# Editing a helical minibinder against a herpesvirus UL24 homolog

The target is the UL24 homolog of Suid alphaherpesvirus 1, or pseudorabies virus. Its site combines strands, loops and some helix, with hydrophobic side chains lying among charged ones.

Target sequence: MRIPARFRAGIRCHNRFYERLRRDPSAYGESLFGLPRETLKKASLTLAFEVNLGVRRPDCVCVVRLGVGPHLCFVIELKTCRFPRNLNTPSKRGQRHEGLCQLRDSARLLAAAVPPGGEEITLVPLLVFVAQRSMRVLDVTRLPCTQTRGNASAMAATVRGLAEYVAGPRR

Starting binder, 69 residues: MSEEEKELAIVVFLETLKLIYEDFLKEVKEAKEKLKGKGDPEKAYKDLLKKYKKNTEERIESFIKSLNQ

In silico complex, binder last:
Amino acid sequence: MRIPARFRAGIRCHNRFYERLRRDPSAYGESLFGLPRETLKKASLTLAFEVNLGVRRPDCVCVVRLGVGPHLCFVIELKTCRFPRNLNTPSKRGQRHEGLCQLRDSARLLAAAVPPGGEEITLVPLLVFVAQRSMRVLDVTRLPCTQTRGNASAMAATVRGLAEYVAGPRR
Amino acid sequence: MSEEEKELAIVVFLETLKLIYEDFLKEVKEAKEKLKGKGDPEKAYKDLLKKYKKNTEERIESFIKSLNQ
Repeated sequence: MRIPARFRAGIRCHNRFYERLRRDPSAYGESLFGLPRETLKKASLTLAFEVNLGVRRPDCVCVVRLGVGPHLCFVIELKTCRFPRNLNTPSKRGQRHEGLCQLRDSARLLAAAVPPGGEEITLVPLLVFVAQRSMRVLDVTRLPCTQTRGNASAMAATVRGLAEYVAGPRR
Repeated sequence: MSEEEKELAIVVFLETLKLIYEDFLKEVKEAKEKLKGKGDPEKAYKDLLKKYKKNTEERIESFIKSLNQ
């Protein structure tokens, strides 16, 4: 089955985002996560892409662990924008609304999937727009976070086990 | 816990408090829009402030305990 060219470009952009973030989370992560670069370098980071939560499959989940806590868990819905000037068009506002709805569901499902434990974990939902050519972060919209208690190490293992992204299609 | 680990934990903790505060401000803004000319705004704001105070105090106390381990 042949996928239209514009959909293939979106898939490639998602894959480029995943590989860039996987390769160097700290270089990209300040613009995404709002954490200092040194913090991201020293933290225990677990990155999982296309995480199957059942009825939702967020593009990225990143668990940031620092010793006994507090811990952060970012859940990311990724949107791409071919022409950065178009971020505020009616079409992009529609994509933003749909993306925020998907993100709310993903955050709820992820919160329900947190393994039992006593560590403080904050779930931080992000809707992210990136430029297709430059892979530059154009916009980050945050939904309200959720504070919960759980086992951060087990959560990291769980999201990694649910990840469905397979490395680069060009090989 | 080493001093370096404590410093990193403080950074993440302060980010968590910032997120809680930003969420609180959004709740206040939403409550203001919802109550335009209706309901009891004093009670709604007091309830939001009490919730924010309790949540913030719980996070601070939990964090202080974690630093002493």

The binder's first helix runs from target Lys42 and Leu66 across to target Arg142, while its second meets target Pro70 and Glu120. Every structure and binding outcome here is computed, not measured. Each step edits the baseline, the best design so far.

## Step 1: Asp23→Asn

Predicted binding with Asp23→Asn worsens sharply. In the first helix, binder Asp23 forms a salt bridge with target Arg142, rests against Pro144 and hydrogen-bonds to the Cys145 backbone. Asparagine is similar in size but neutral, so lost charge is the likely cause, although the variant cannot be placed reliably on the target.

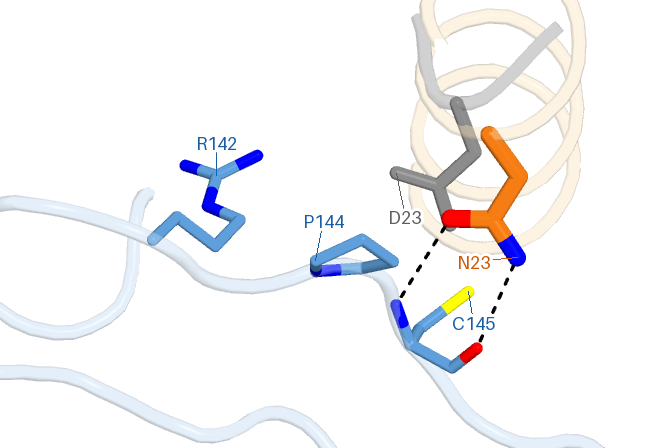
Asp23→Asn, with the old side chain gray, the new one orange, and target Arg142, Pro144 and Cys145 blue. Only one of the repeated predictions is pictured each time, with dashes for its possible hydrogen bonds; a bond that most other predictions lack is treated as absent in the text.

## Step 2: Thr16→Val and Leu19→Asn

The variant with Thr16→Val and Leu19→Asn is set against the baseline, and its predicted binding is far inferior. Binder Thr16 grazes target Leu72 and Thr122, and binder Leu19, a turn along, lies against target Arg142. No trustworthy complex emerges, and this step alone cannot apportion the blame.

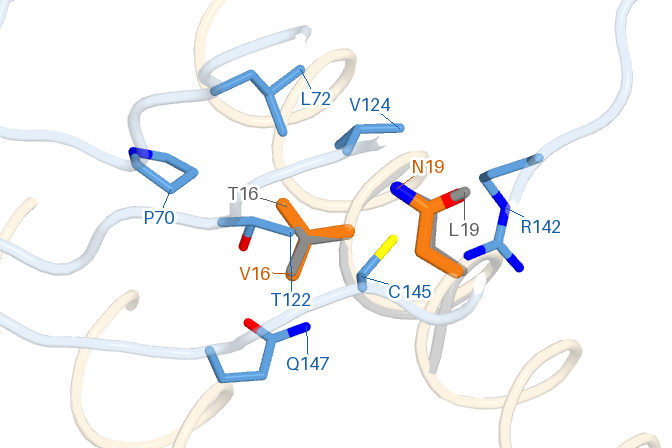
Thr16→Val and Leu19→Asn, with target residues including Leu72, Thr122, Val124 and Arg142.

## Step 3: Val12→Ala

In the Val12→Ala variant, modelled recognition of the target is poorer than in the baseline. Binder Val12 nestles among target Leu66, Pro70 and Leu72, whereas alanine reaches only Leu66. The smaller side chain probably leaves this hydrophobic patch underfilled.

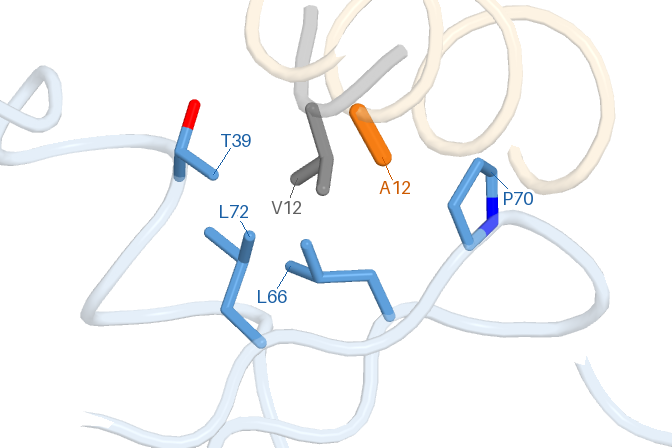
Val12→Ala beside target Thr39, Leu66, Pro70 and Leu72.

## Step 4: Thr16→Val

Computed binding with Thr16→Val alone improves, making this the new baseline. Valine only grazes target Leu72 and Thr122, as threonine does, but a methyl may suit the partly nonpolar surroundings better than a hydroxyl. In the second helix, binder Asn55 and Arg59 gain contacts with target Gln147. The result points to Leu19→Asn as the damaging edit in step 2.

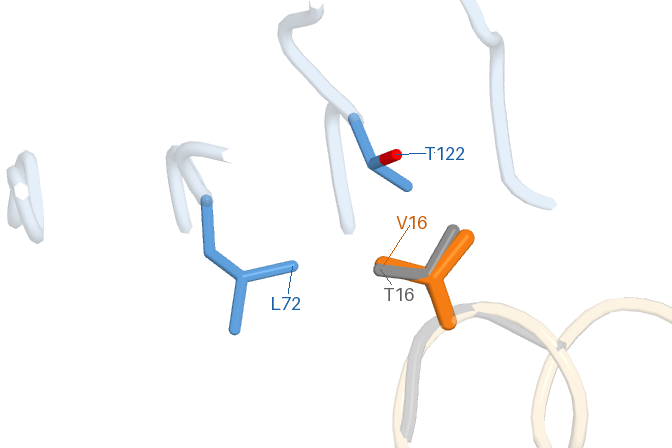
Thr16→Val beside target Leu72 and Thr122.

## Step 5: Asp23→Asn on the Val16 baseline

Set against the new baseline, the Asp23→Asn variant is predicted to bind far more weakly. Asparagine keeps the contact with target Pro144 and the hydrogen bond to the Cys145 backbone, but loses the Arg142 salt bridge. Hydrogen bonds elsewhere go too, including the backbone bond between binder Leu19 and target Arg142. The charge seems to help seat the whole binder.

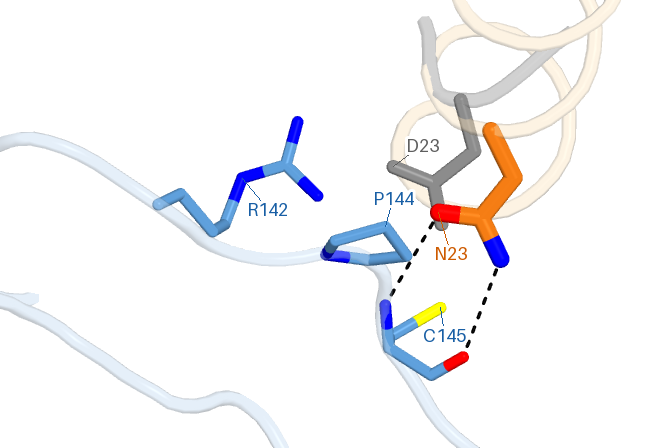
Asp23→Asn near target Arg142, Pro144 and Cys145.

## Step 6: Glu5→Asp and Glu15→Asp

With Glu5→Asp and Glu15→Asp, predicted recognition is poorer than in the baseline. Both edits shorten an acid in the first helix. Binder position 5 has no lasting target contact either way, while position 15 largely withdraws from target Leu35. Lost reach is a plausible cause, but the edits are not separated.

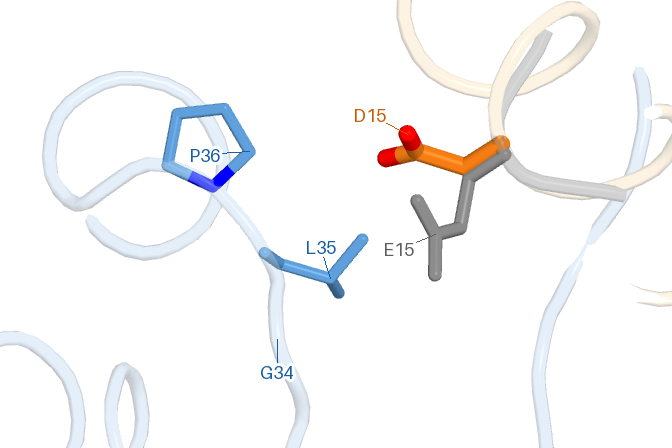
Glu15→Asp beside target Gly34, Leu35 and Pro36.

## Step 7: Glu15→Phe

Modelled binding with Glu15→Phe improves, and the edit joins the baseline. Where glutamate meets only target Leu35, the ring lies against Gly34, Leu35, Leu72 and Phe74. It probably covers this nonpolar surface without the cost of stripping water from a carboxylate. Binder Met1 and Leu19 also pick up target Val68 and Val124, respectively.

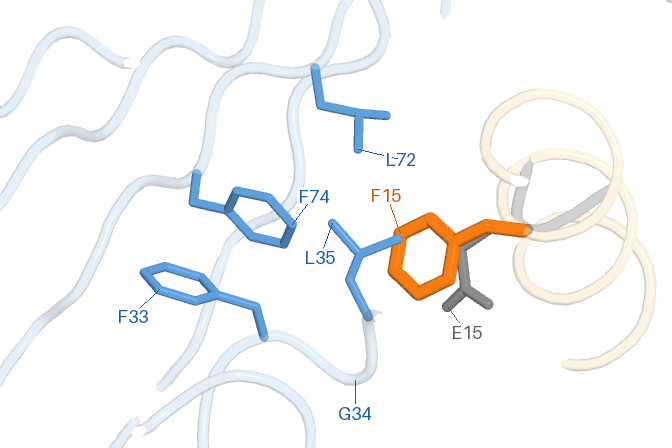
Glu15→Phe among target Phe33, Gly34, Leu35, Leu72 and Phe74.

## Step 8: Val11→His

The Val11→His variant is compared with the baseline, and its computed binding is about the same. Binder Val11 touches target Pro36, whereas histidine finds no steady partner. That first-helix contact appears dispensable, though with nothing gained, valine stays.

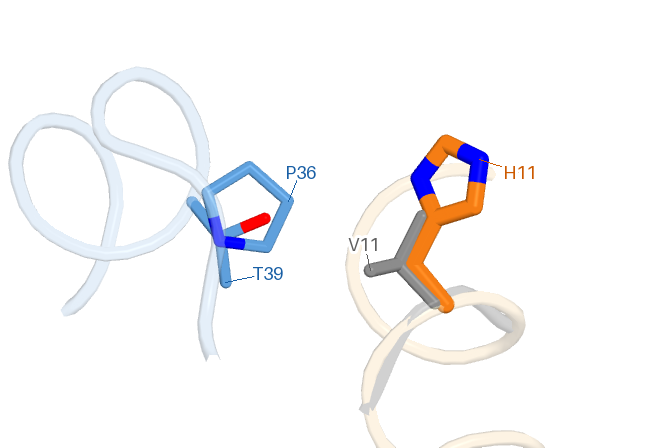
Val11→His near target Pro36 and Thr39.

## Step 9: Arg59→Lys

In the Arg59→Lys variant, predicted recognition roughly equals the baseline's, so arginine stays. At this second-helix position, lysine preserves the salt bridge to target Glu120 and adds a hydrogen bond to the existing Gln147 contact. Either long, positive side chain seems to serve.

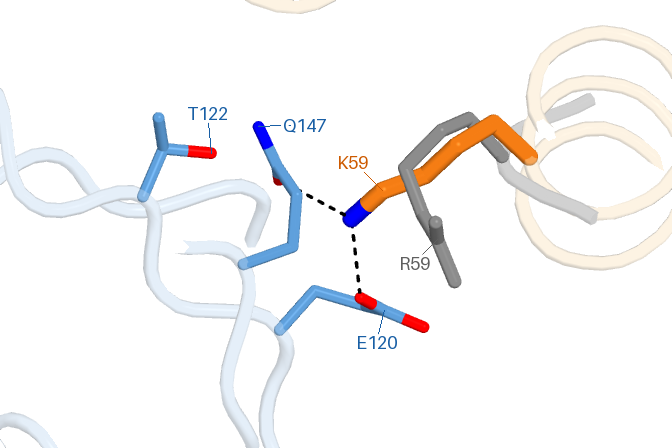
Arg59→Lys beside target Glu120, Thr122 and Gln147.

## Step 10: Val11→Glu

Binding with Val11→Glu is expected to hold, and the baseline stands. Glutamate trades valine's contact with target Pro36 for packing and a hydrogen bond at Thr39. Together with the histidine result, this suggests a tolerant position.

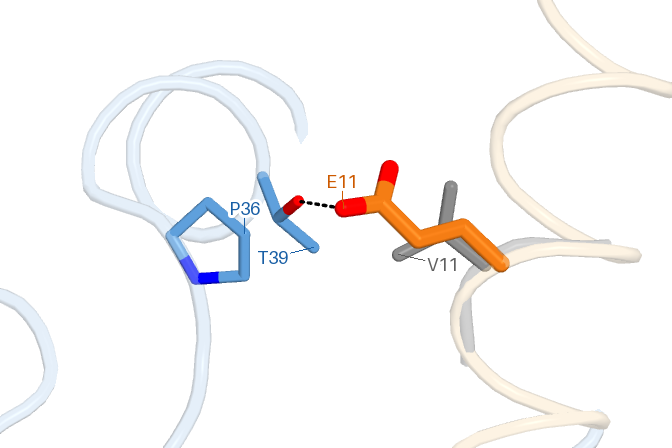
Val11→Glu near target Pro36 and Thr39.

## Step 11: Leu19→Met

Set against the baseline, the Leu19→Met variant is essentially indistinguishable in predicted binding and is not kept. Methionine retains leucine's contacts with target Val124 and Arg142, including the backbone hydrogen bond, and also reaches Cys145. Leucine apparently supplies enough nonpolar bulk already.

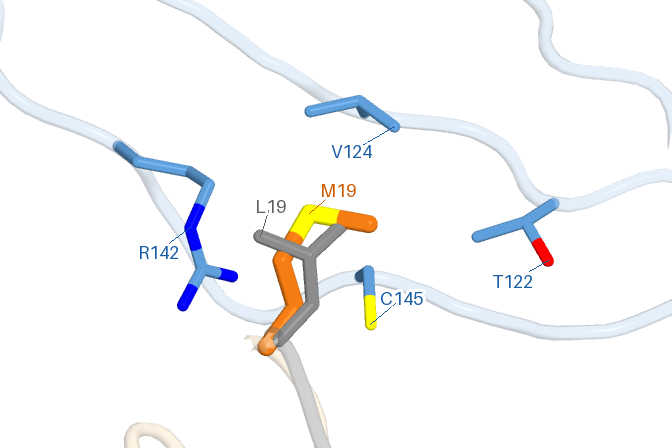
Leu19→Met among target Thr122, Val124, Arg142 and Cys145.

## Step 12: Asp23→Trp

In the Asp23→Trp variant, computed recognition is poorer than in the baseline. Tryptophan still rests on target Pro144, but the Arg142 salt bridge and Cys145 backbone hydrogen bond disappear. Binder Lys18 also comes near the like charge of target Arg142. Bulk seems a poor substitute for aspartate's polar interactions.

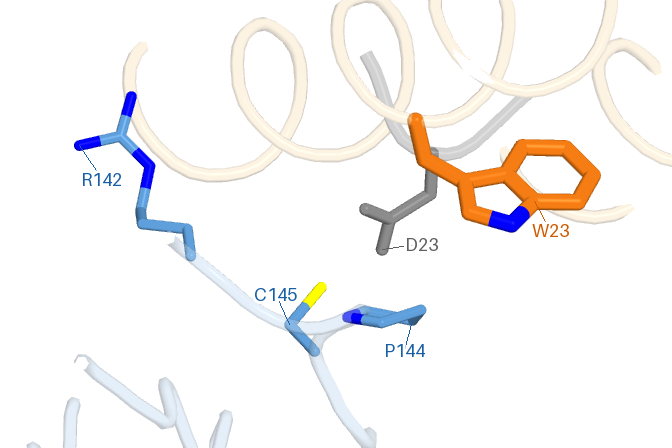
Asp23→Trp beside target Arg142, Pro144 and Cys145.

## Step 13: Met1→Leu and Leu19→Tyr

Predicted binding with Met1→Leu and Leu19→Tyr holds, and neither is adopted. At the binder's N-terminus, leucine touches target Val68 as methionine does. Tyrosine keeps target Val124 and Arg142 and adds Cys145, but loses the backbone hydrogen bond. Binder Phe15 meanwhile exchanges target Leu72 and Phe74 for Pro36, so gains and losses may cancel.

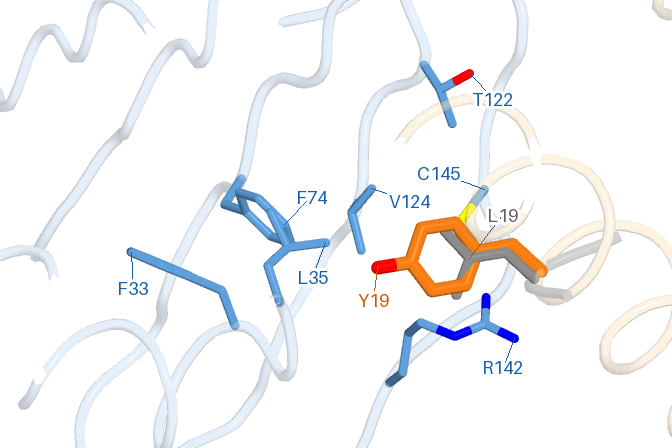
Leu19→Tyr with target residues including Phe74, Val124, Arg142 and Cys145.

## Step 14: Val12→Leu and Asp23→Ile

The variant with Val12→Leu and Asp23→Ile is set against the baseline, and its modelled binding is far inferior. Binder Leu12 gains target Leu35 and Thr39 while giving up Leu72. Binder Ile23 keeps only target Pro144, losing the salt bridge and hydrogen bond. Earlier steps cast suspicion on position 23, but this pair does not isolate it.

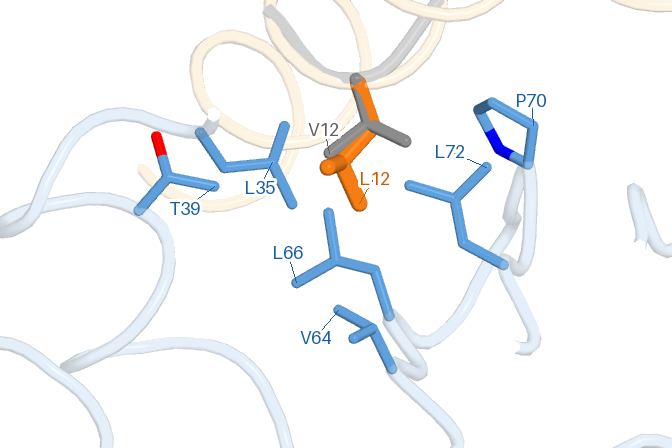
Val12→Leu among target Leu35, Thr39, Val64, Leu66, Pro70 and Leu72.

## Step 15: Ala9→Gly and Glu57→Lys

With Ala9→Gly and Glu57→Lys, predicted recognition improves over the baseline, and both are carried forward. Before and after, binder position 9 only skims target Leu66, Val68 and Pro70, and position 57, in the second helix, has no steady target partner. Binder Val16 settles against target Thr122, while binder Val12 leaves target Pro70. These contacts do not explain the gain, and neither edit can take sole credit.

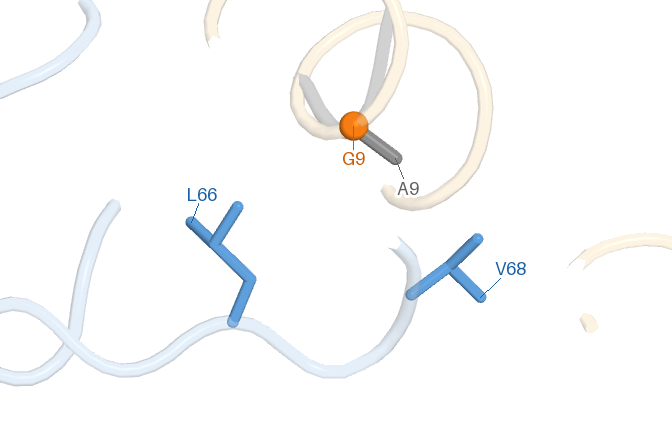
Ala9→Gly near target Leu66 and Val68.

## Step 16: Asp23→Ile

Computed binding with Asp23→Ile alone worsens greatly. Isoleucine touches target Pro144, but its side chain can neither pair with Arg142 nor hydrogen-bond to the Cys145 backbone. The distant salt bridge from binder Glu4 to target Lys42 also goes. This edit could account for step 14, leaving the effect of Val12→Leu unknown.

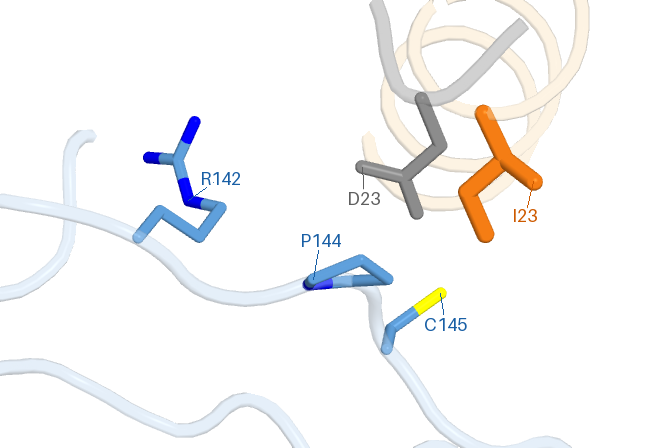
Asp23→Ile beside target Arg142, Pro144 and Cys145.

## Step 17: Ser62→Asn and Ser66→Ala

Compared with the baseline, the variant with Ser62→Asn and Ser66→Ala shows much the same predicted binding, so both second-helix serines stay. Binder Asn62 keeps the hydrogen bond to target Glu120 and leans against it, but loses the bond to Arg149. Binder position 66 just brushes target Val68 and Gly69 either way, suggesting that its hydroxyl adds little.

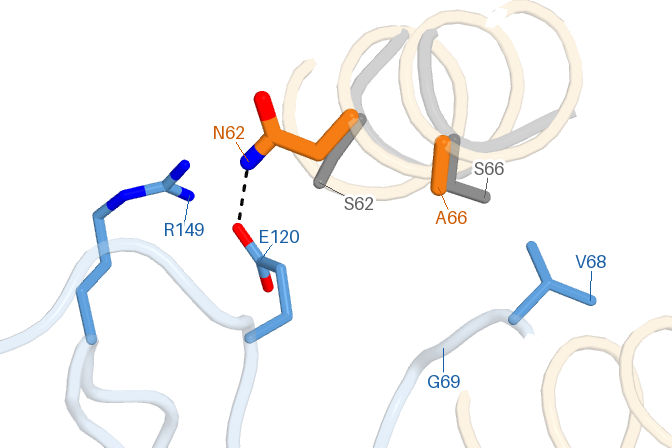
Ser62→Asn and Ser66→Ala with target Val68, Gly69, Glu120 and Arg149.

## Step 18: Lys26→Arg

In the Lys26→Arg variant, modelled recognition is about equal to the baseline's, and lysine stays. Binder Lys26, in the first helix, hardly reaches target Arg142. Arginine hydrogen-bonds to that residue's backbone but brings like charges together, which may offset the benefit.

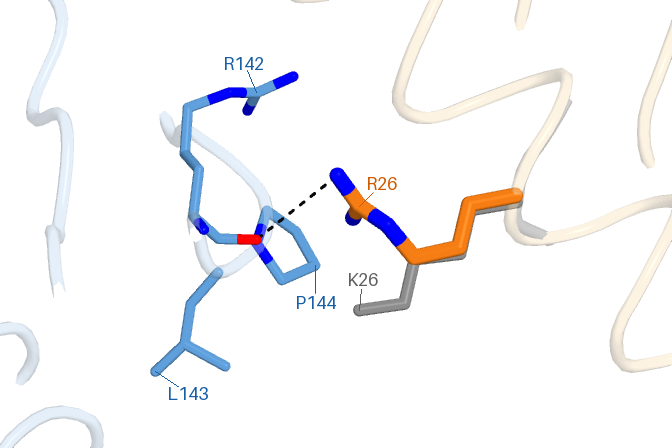
Lys26→Arg near target Arg142, Leu143 and Pro144.

## Step 19: Lys36→Gly

Predicted binding with Lys36→Gly holds, leaving the baseline unchanged. This binder loop position has no persistent target contact with either residue. Binder Lys26 gains a hydrogen bond to the target Arg142 backbone, without evident benefit.

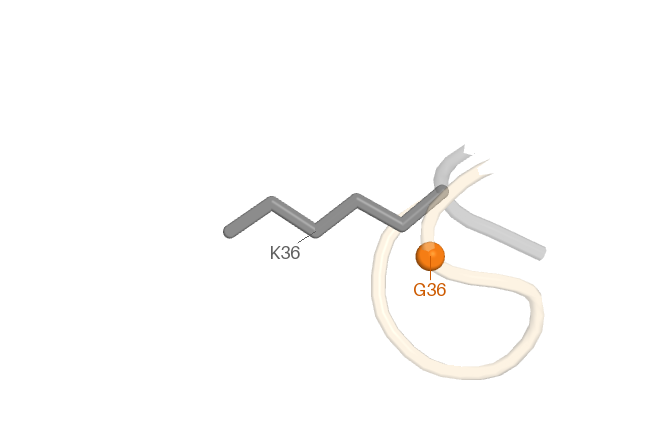
Lys36→Gly, with no target residue close enough to draw.

## The design with Ala9→Gly, Glu15→Phe, Thr16→Val and Glu57→Lys

The best design is the baseline from step 15. It is predicted to bind far better than the starting binder, and its interface is modelled with confidence.

Final sequence: MSEEEKELGIVVFLFVLKLIYEDFLKEVKEAKEKLKGKGDPEKAYKDLLKKYKKNTKERIESFIKSLNQ

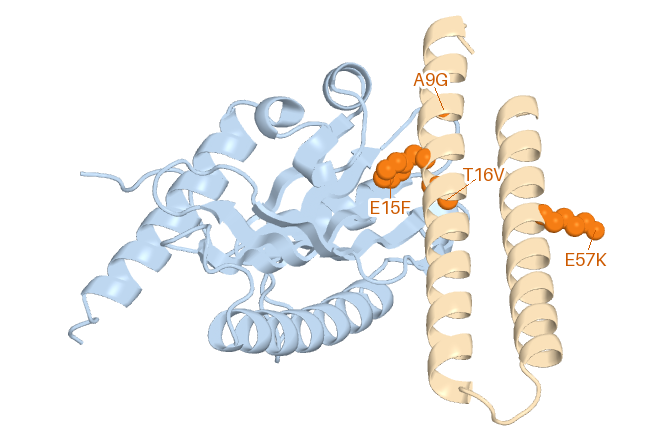
The final complex, with the target pale blue, the binder pale orange and side chains that differ from the start as orange spheres.

## What this target wants from a binder

The predictions most clearly favor aspartate at binder position 23, where it engages target Arg142 and the Cys145 backbone. Earlier in that helix they favor a nonpolar face: valine at 12 against target Leu66 and Leu72, phenylalanine at 15 over target Leu35 and Phe74, and valine at 16. Binder position 19 suits leucine or methionine, with tyrosine tolerated in a paired edit.

In the second helix, arginine or lysine at binder position 59 pairs with target Glu120. Binder Gly9 and Lys57 are supported only as a pair, while positions 11, 26, 36, 62 and 66 accept the substitutions tried. Binder Glu4, Leu8, Phe13, Glu22 and Phe63 also line the interface, but their importance is untested.

The predictions argue against shrinking binder Val12 to alanine, putting asparagine at 19 and, above all, replacing Asp23 with an uncharged side chain.